# What makes a minibinder better against a Rhodobacterales peptidoglycan-binding protein

The surface covered here is a greasy patch ringed by charge: methionines, a leucine and aromatic rings in the middle, with arginines, a lysine and several acids around them. It belongs to a peptidoglycan-binding protein from Rhodobacterales, and the sequence below may be only one domain of it. The binder is a small helical protein of 67 residues.

Every structure here is modelled, and every effect on binding comes from a computed interface score, not from an experiment.

Target sequence: MRAIAMFLFLALSTPITAQSVTQSEIIQVQGLLADMGYRAEVGSVDGVMGPGTSTAISAFQRDMGKRVTGQPSAELIVQLRRLHGHGWDRGKVLATGPSFDCDRASSPAEKGICSDARLSRRDRDVAKSYAAALARSSQKDSVRASQREWIGRRNSCGGDIRCLDNAMTGQISILGRF

Starting binder, the first reference: MLTEEQREERKERGKELLENARKNPEAFKNSSMYQRAPGLLQEIFKDLLEDGKITEEEFDEIFEDYR

In the starting model, binder residues L17, M33, L40 and I44 cover the target's greasy residues, including M36, Y38, F60, M64 and L83. Around them, binder E9 pairs with target R82, E16 with K66, and K46 with D101 and D103. Toward the binder's C-terminal end, E56 and D60 both pair with target R104. Each variant below changes the best design so far.

## 1. S to Q at position 31

S31 sits in the loop before the binder's third helix, where its small side chain rests against target D63.

According to the prediction, S to Q at position 31 makes the binder worse at holding the target. The reference stays as it is.

The model doesn't settle on a reliable placement for Q31, so there are no new contacts to read. Glutamine is longer than serine, and the spot beside D63 may simply suit a small side chain better.

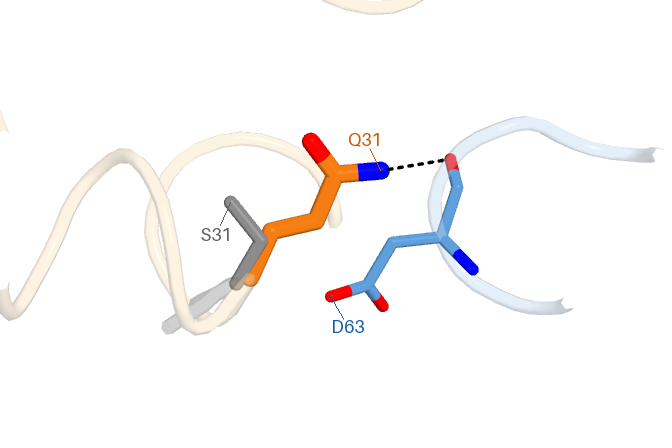
Close-up of S to Q at position 31 near target D63, with the old side chain in gray, the new one in orange and the target residue in blue. Each close-up shows one of several predicted models, with close polar atoms joined by dashes; some don't hold up in repeat predictions, and the text doesn't count them.

## 2. S to P at position 32

Next door, S32 opens the third helix and lies against the ring of target Y38.

For the S to P variant at position 32, predicted affinity for the target rises relative to the reference. It becomes the new reference.

P32 still lies against Y38. Elsewhere, binder R67 now rests on target R104, while M33 loses its touch on M36. A plausible reason is that proline, being nonpolar, is a better neighbor for an aromatic ring than serine's hydroxyl.

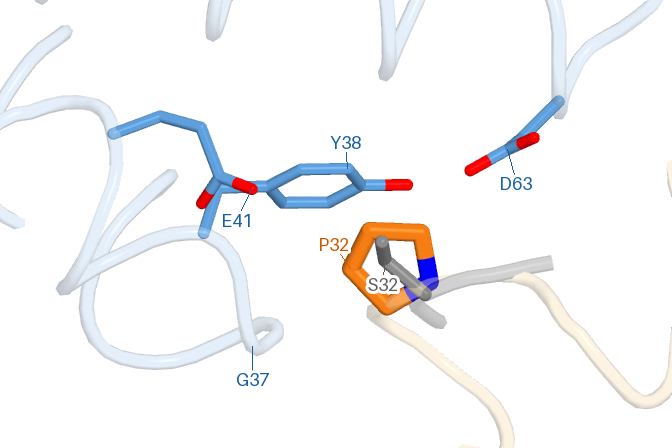
Close-up of S to P at position 32, with target residues G37, Y38, E41 and D63.

## 3. L to F at position 40

L40, on the fourth helix, sits against target H84 in the current reference.

Mutant L to F at position 40; the predicted target binding is strongly diminished. The reference is kept.

F40 gets no dependable placement in the model, so its contacts can't be described. Both side chains are greasy, so lost hydrophobicity is an unlikely culprit; the larger ring may just be too big here.

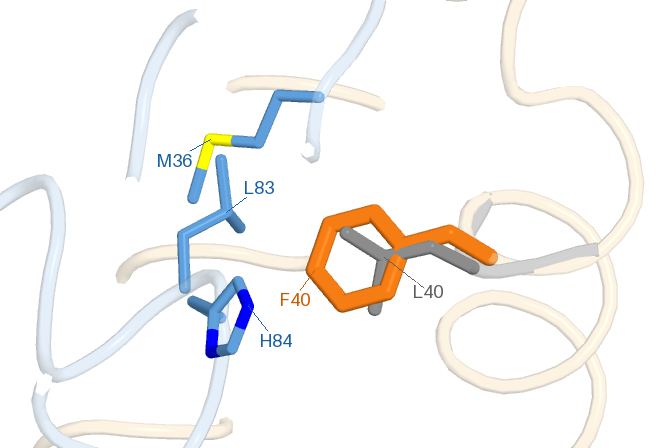
Close-up of L to F at position 40, laid onto the earlier design's pose, with target residues M36, L83 and H84.

## 4. R to I at position 13, E to Q at 19, R to N at 36

R13, on the first helix, lies over target Q79, R82 and L83, with its positive charge close to that of R82. E19 has no steady contact with the target. R36, on the third helix, touches G37, hydrogen-bonds to its backbone and forms a salt bridge with E41.

With these three mutations in place, predicted binding rises, and the triple variant becomes the new reference.

I13 keeps all three of R13's neighbors and adds M64. N36 holds on to G37 but gives up the salt bridge with E41, and Q19 still touches nothing steadily. Binder L17 also gains contact with L83. Nonpolar isoleucine is a natural match for M64 and L83, which may contribute, but the three mutations aren't separated.

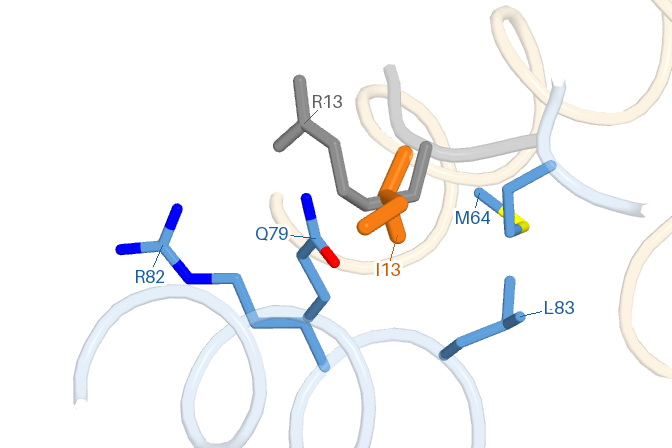
Close-up of R to I at position 13, with target residues M64, Q79, R82 and L83.

## 5. R to E at position 10, L to A at 40

R10, one turn before position 13 on the first helix, lies against target R82 and L83. L40 covers M36 and H84.

According to the prediction, R to E at position 10 together with L to A at position 40 makes the binder much worse at holding the target. The reference doesn't change.

E10 makes only faint contact with R82 and H86. A40 leaves M36 and H84 and sits against W88 instead, where M33, A37 and I44 also gain contact. L2 loses G85, and L17 loses L83. Alanine is probably too small to cover what leucine covered, though the share owed to E10 is unknown.

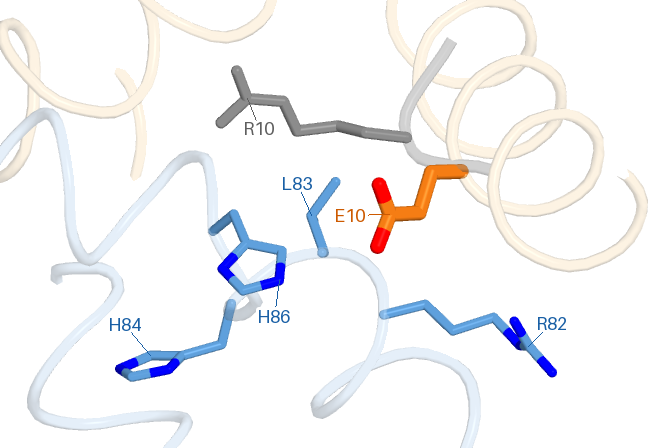
Close-up of R to E at position 10, with target residues R82, L83, H84 and H86.

## 6. Q to Y at position 6, E to D at 9

Q6, near the start of the first helix, has no steady contact with the target. E9 rests against R82 and forms a salt bridge with it.

For the variant with Q to Y at position 6 and E to D at position 9, predicted affinity for the target rises relative to the reference. The pair is carried forward as the new reference.

Y6 now lies against H86. D9 keeps the salt bridge with R82, adds a hydrogen bond to it from its own backbone, and hydrogen-bonds to H86 as well. R10 trades R82 for G85, M33 regains M36, and L17 loses L83. An aromatic side chain suits a histidine ring, so Y6 may well help, but the model doesn't divide the credit between the two.

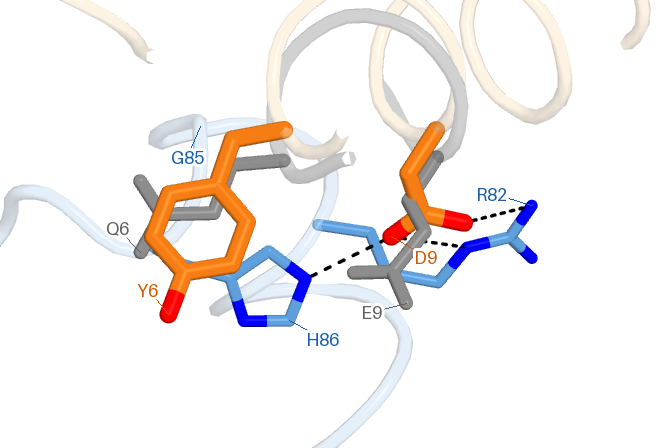
Close-up of Q to Y at position 6 and E to D at position 9, with target residues R82, G85 and H86.

## 7. I to F at position 44

I44, on the fourth helix, is in contact with target L83.

Mutant I to F at position 44; the predicted target binding is greatly diminished. The reference stands.

F44 keeps L83 and adds H86. Y6 gains a hydrogen bond to the backbone of G85, and P32 gains contact with E41. Against that, L2 loses G85, and R10 swaps L83 and G85 for H86. The contacts at position 44 don't explain so large a drop; the bulkier ring may be disturbing its neighbors.

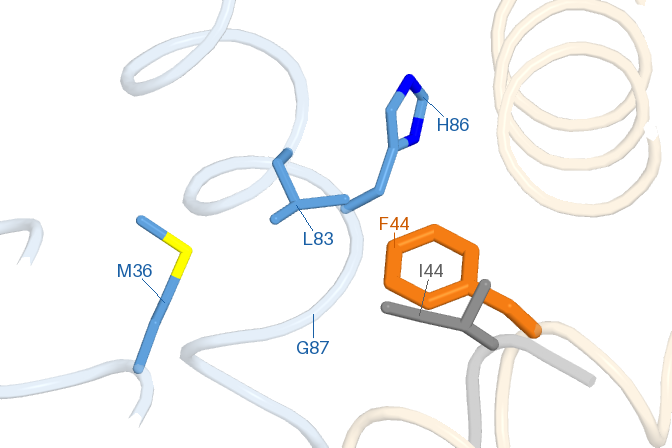
Close-up of I to F at position 44, with target residues M36, L83, H86 and G87.

## 8. L to Y at position 40, K to N at 46

L40 again covers M36 and H84. K46, further along the same helix, forms salt bridges with target D101 and D103.

With L to Y at position 40 and K to N at position 46 in place, predicted binding falls sharply. The reference is unchanged.

The whole binder shifts on the target. Y40 keeps M36 but not H84, and N46 has no steady contact. L2 loses G85, while Y6 and D9 lose H86. Neutral asparagine can't replace lysine's salt bridges, which is one likely cost, but it can't be separated from the change at position 40.

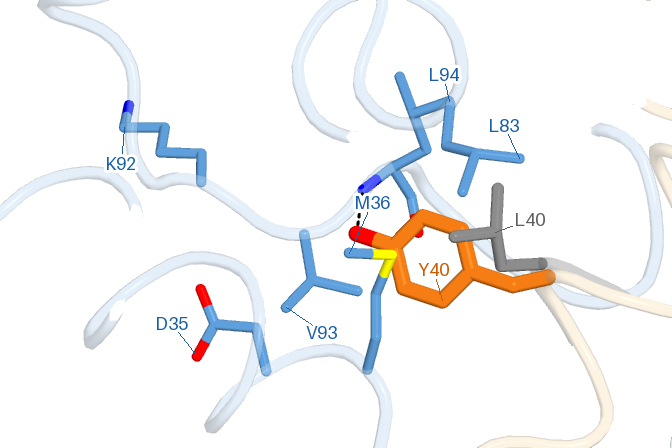
Close-up of L to Y at position 40, with the old binder laid onto the new pose and target residues D35, M36, L83, K92, V93 and L94.

## 9. L to P at position 40, K to N at 46

The same two positions change again, with proline now replacing the leucine over M36 and H84, and asparagine replacing the lysine paired with D101 and D103.

According to the prediction, L to P at position 40 with K to N at position 46 makes the binder far worse at holding the target. The reference remains in place.

The pose moves again. P40 ends up against L94 and A95, and N46 touches nothing steadily. R10 reaches H86, L17 reaches L83 and M33 reaches W88, but L2 loses G85, and Y6 and D9 lose H86. As before, the lost charge at position 46 probably costs something, and the two mutations can't be told apart.

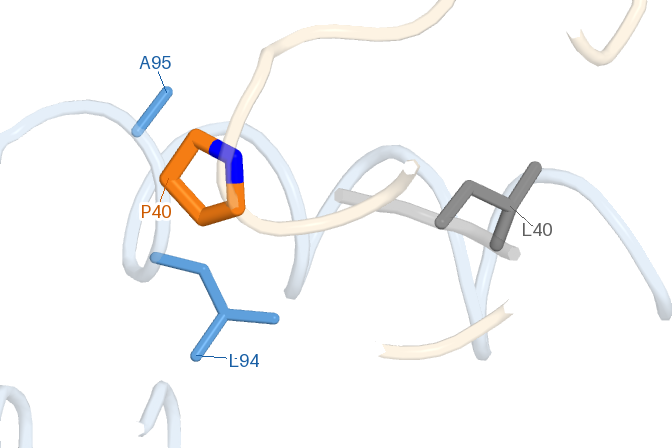
Close-up of L to P at position 40, with the old binder laid onto the new pose and target residues L94 and A95.

## 10. Y to E at position 6, R to A at 10, P to E at 32

In the reference, Y6 lies against H86, R10 against L83 and G85, and P32 against Y38.

For this triple variant, predicted affinity for the target falls steeply relative to the reference, which stays as it is.

E6 moves to R82 and forms a salt bridge with it, and A10 touches R82 and H86. E32 still meets Y38 but also sits near E41 and D63, both acidic like itself. D9 loses its hydrogen bond to H86, I13 loses M64, and M33 loses M36. Repulsion around E32 is a reasonable suspect, but nothing here isolates it.

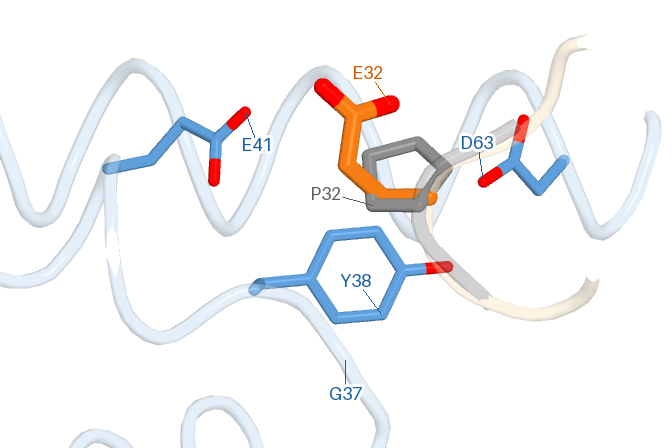
Close-up of P to E at position 32, with target residues G37, Y38, E41 and D63.

## 11. Y to P at position 6, Q to M at 35, E to D at 56

Y6 lies against H86. Q35, on the third helix, touches L134. E56, on the fifth helix, forms a salt bridge with R104.

Mutant Y to P at position 6, Q to M at 35 and E to D at 56; the predicted target binding is heavily diminished. The reference is retained.

P6 has no steady contact. M35 keeps L134 and adds A131, and D56 keeps the salt bridge with R104. D9 loses its hydrogen bond to H86, and R10 leaves L83 and G85 for H86. The visible losses cluster around position 6, where proline lacks tyrosine's aromatic ring, but that is a hint rather than proof.

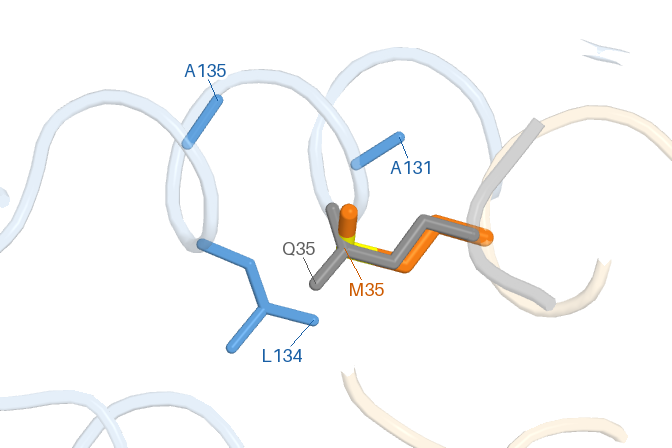
Close-up of Q to M at position 35, with target residues A131, L134 and A135.

## 12. R to K at position 10, N to V at 20, E to D at 26

R10 touches L83 and G85. N20, late in the first helix, hydrogen-bonds to the backbone of D63 and rests on M64 and G65. E26, on the second helix, forms a salt bridge with R144, with the acidic D141 nearby.

With all three mutations in place, predicted binding falls by a large margin. The reference holds.

K10 shifts to H86 and hydrogen-bonds to it. V20 has only slight contact with D63, M64 and G65, and D26 only a slight one with R144. Valine's side chain can't form N20's hydrogen bond, a likely part of the loss, though the other two changes may matter as much.

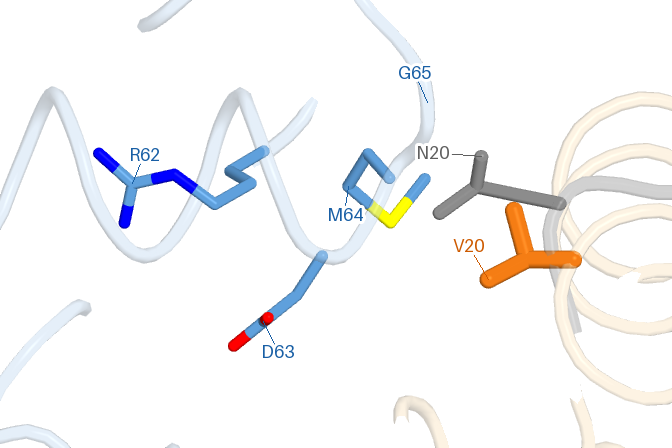
Close-up of N to V at position 20, with target residues R62, D63, M64 and G65.

## 13. D to W at position 9, P to I at 32, Y to S at 66

D9 pairs with R82 and hydrogen-bonds to H86. P32 lies against Y38. Y66, in the C-terminal loop, makes light contact with S99, F100, A127, Y130 and I151.

According to the prediction, D to W at position 9, P to I at 32 and Y to S at 66 together make the binder far worse at holding the target. The reference carries on.

None of the three new side chains gets a trustworthy placement. Tryptophan has no negative charge to offer R82, so losing that salt bridge is a likely factor, but the three can't be ranked.

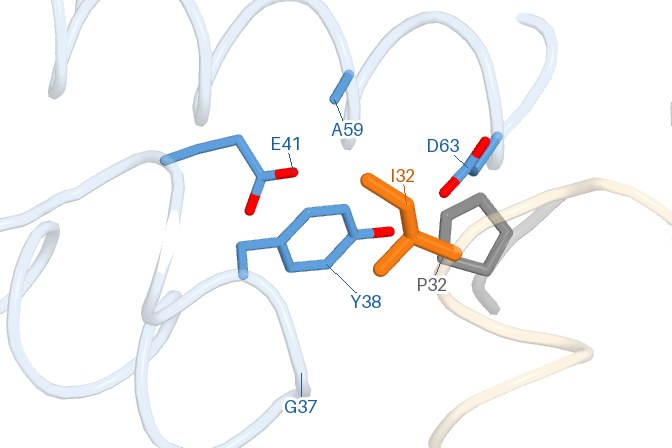
Close-up of P to I at position 32, with target residues G37, Y38, E41, A59 and D63.

## 14. I to D at position 13

I13 touches M64, Q79, R82 and L83.

For the I to D variant at position 13, predicted affinity for the target drops a long way relative to the reference, which is kept.

D13 still touches M64 and L83, hydrogen-bonds to Q79 and even forms a salt bridge with R82. Meanwhile Y6 and D9 lose H86, and R10 swaps G85 for R82. A charged side chain is a poor partner for M64 and L83, and the new salt bridge apparently doesn't make up for it.

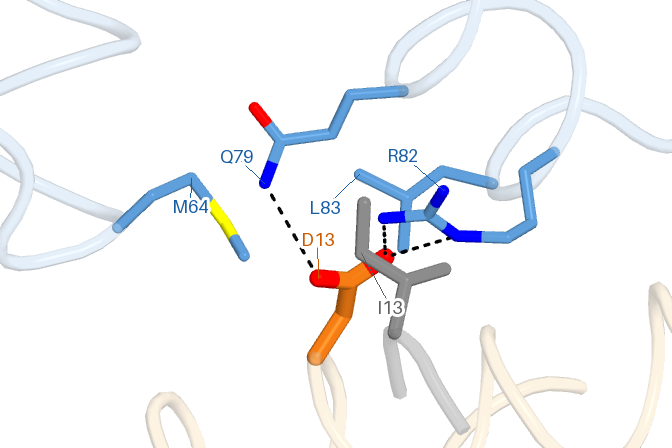
Close-up of I to D at position 13, with target residues M64, Q79, R82 and L83.

## 15. R to L at position 10, N to L at 20, N to H at 36

R10 touches L83 and G85. N20 hydrogen-bonds to the backbone of D63 and rests on M64 and G65. N36 touches G37 and hydrogen-bonds to its backbone.

Mutant R to L at position 10, N to L at 20 and N to H at 36; the predicted target binding is severely diminished. The reference is not replaced.

The model places none of the new side chains reliably. Leucine, like valine, can't make N20's side-chain hydrogen bond, which may be part of the cost, but the three mutations aren't separated.

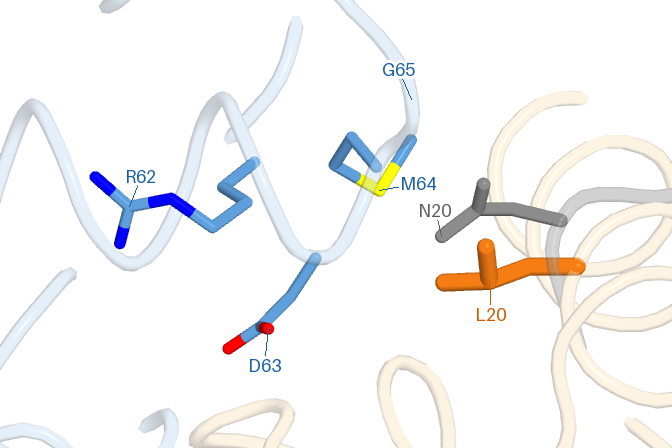
Close-up of N to L at position 20, laid onto the earlier design's pose, with target residues R62, D63, M64 and G65.

## The best design

The overall best is the variant from section 6. It carries Y6, D9, I13, Q19, P32 and N36, and is predicted to bind far better than the starting design.

Final binder sequence: MLTEEYREDRKEIGKELLQNARKNPEAFKNSPMYQNAPGLLQEIFKDLLEDGKITEEEFDEIFEDYR

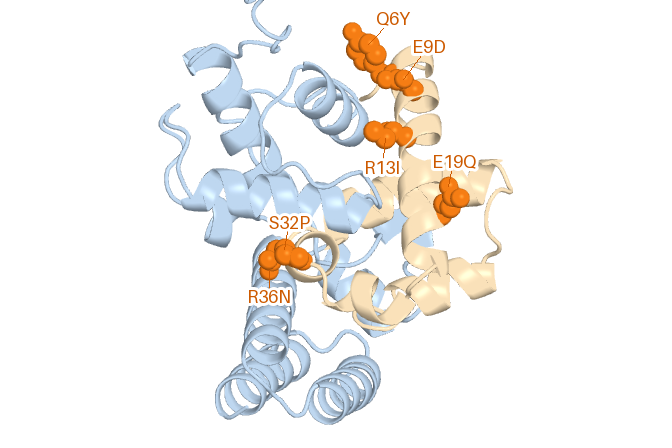
The whole final complex, with the target in pale blue, the binder in pale orange and the side chains that differ from the start as orange spheres.

## What this target wants from a binder

The predictions favor a greasy center of the right size. Position 40 appears to want leucine over M36 and H84: phenylalanine fails there alone, and alanine, tyrosine and proline fail in combinations. Position 44 favors isoleucine over phenylalanine against L83. Position 13 favors a nonpolar side chain over M64 and L83, and aspartate fails there alone despite its salt bridge with R82.

Around that center, the predictions favor matched polarity. An acid at position 9 pairs with R82, and a lysine at 46 pairs with D101 and D103. Asparagine at 20 reaches the backbone of D63, and tyrosine at 6 meets H86. Replacements at these four positions were tried only alongside other mutations, so their individual weight is uncertain. The same goes for arginine at 10, where no substitute appears in a successful variant.

At the edge near Y38 and D63, small or compact residues look best: serine at 31, and proline at 32. What to avoid, as far as the predictions go, is extra bulk at 40 and 44, charge at 13, and a longer side chain at 31. An acid at 32, close to E41 and D63, also looks risky. A new contact is not enough by itself, since several variants gain contacts and still score far worse.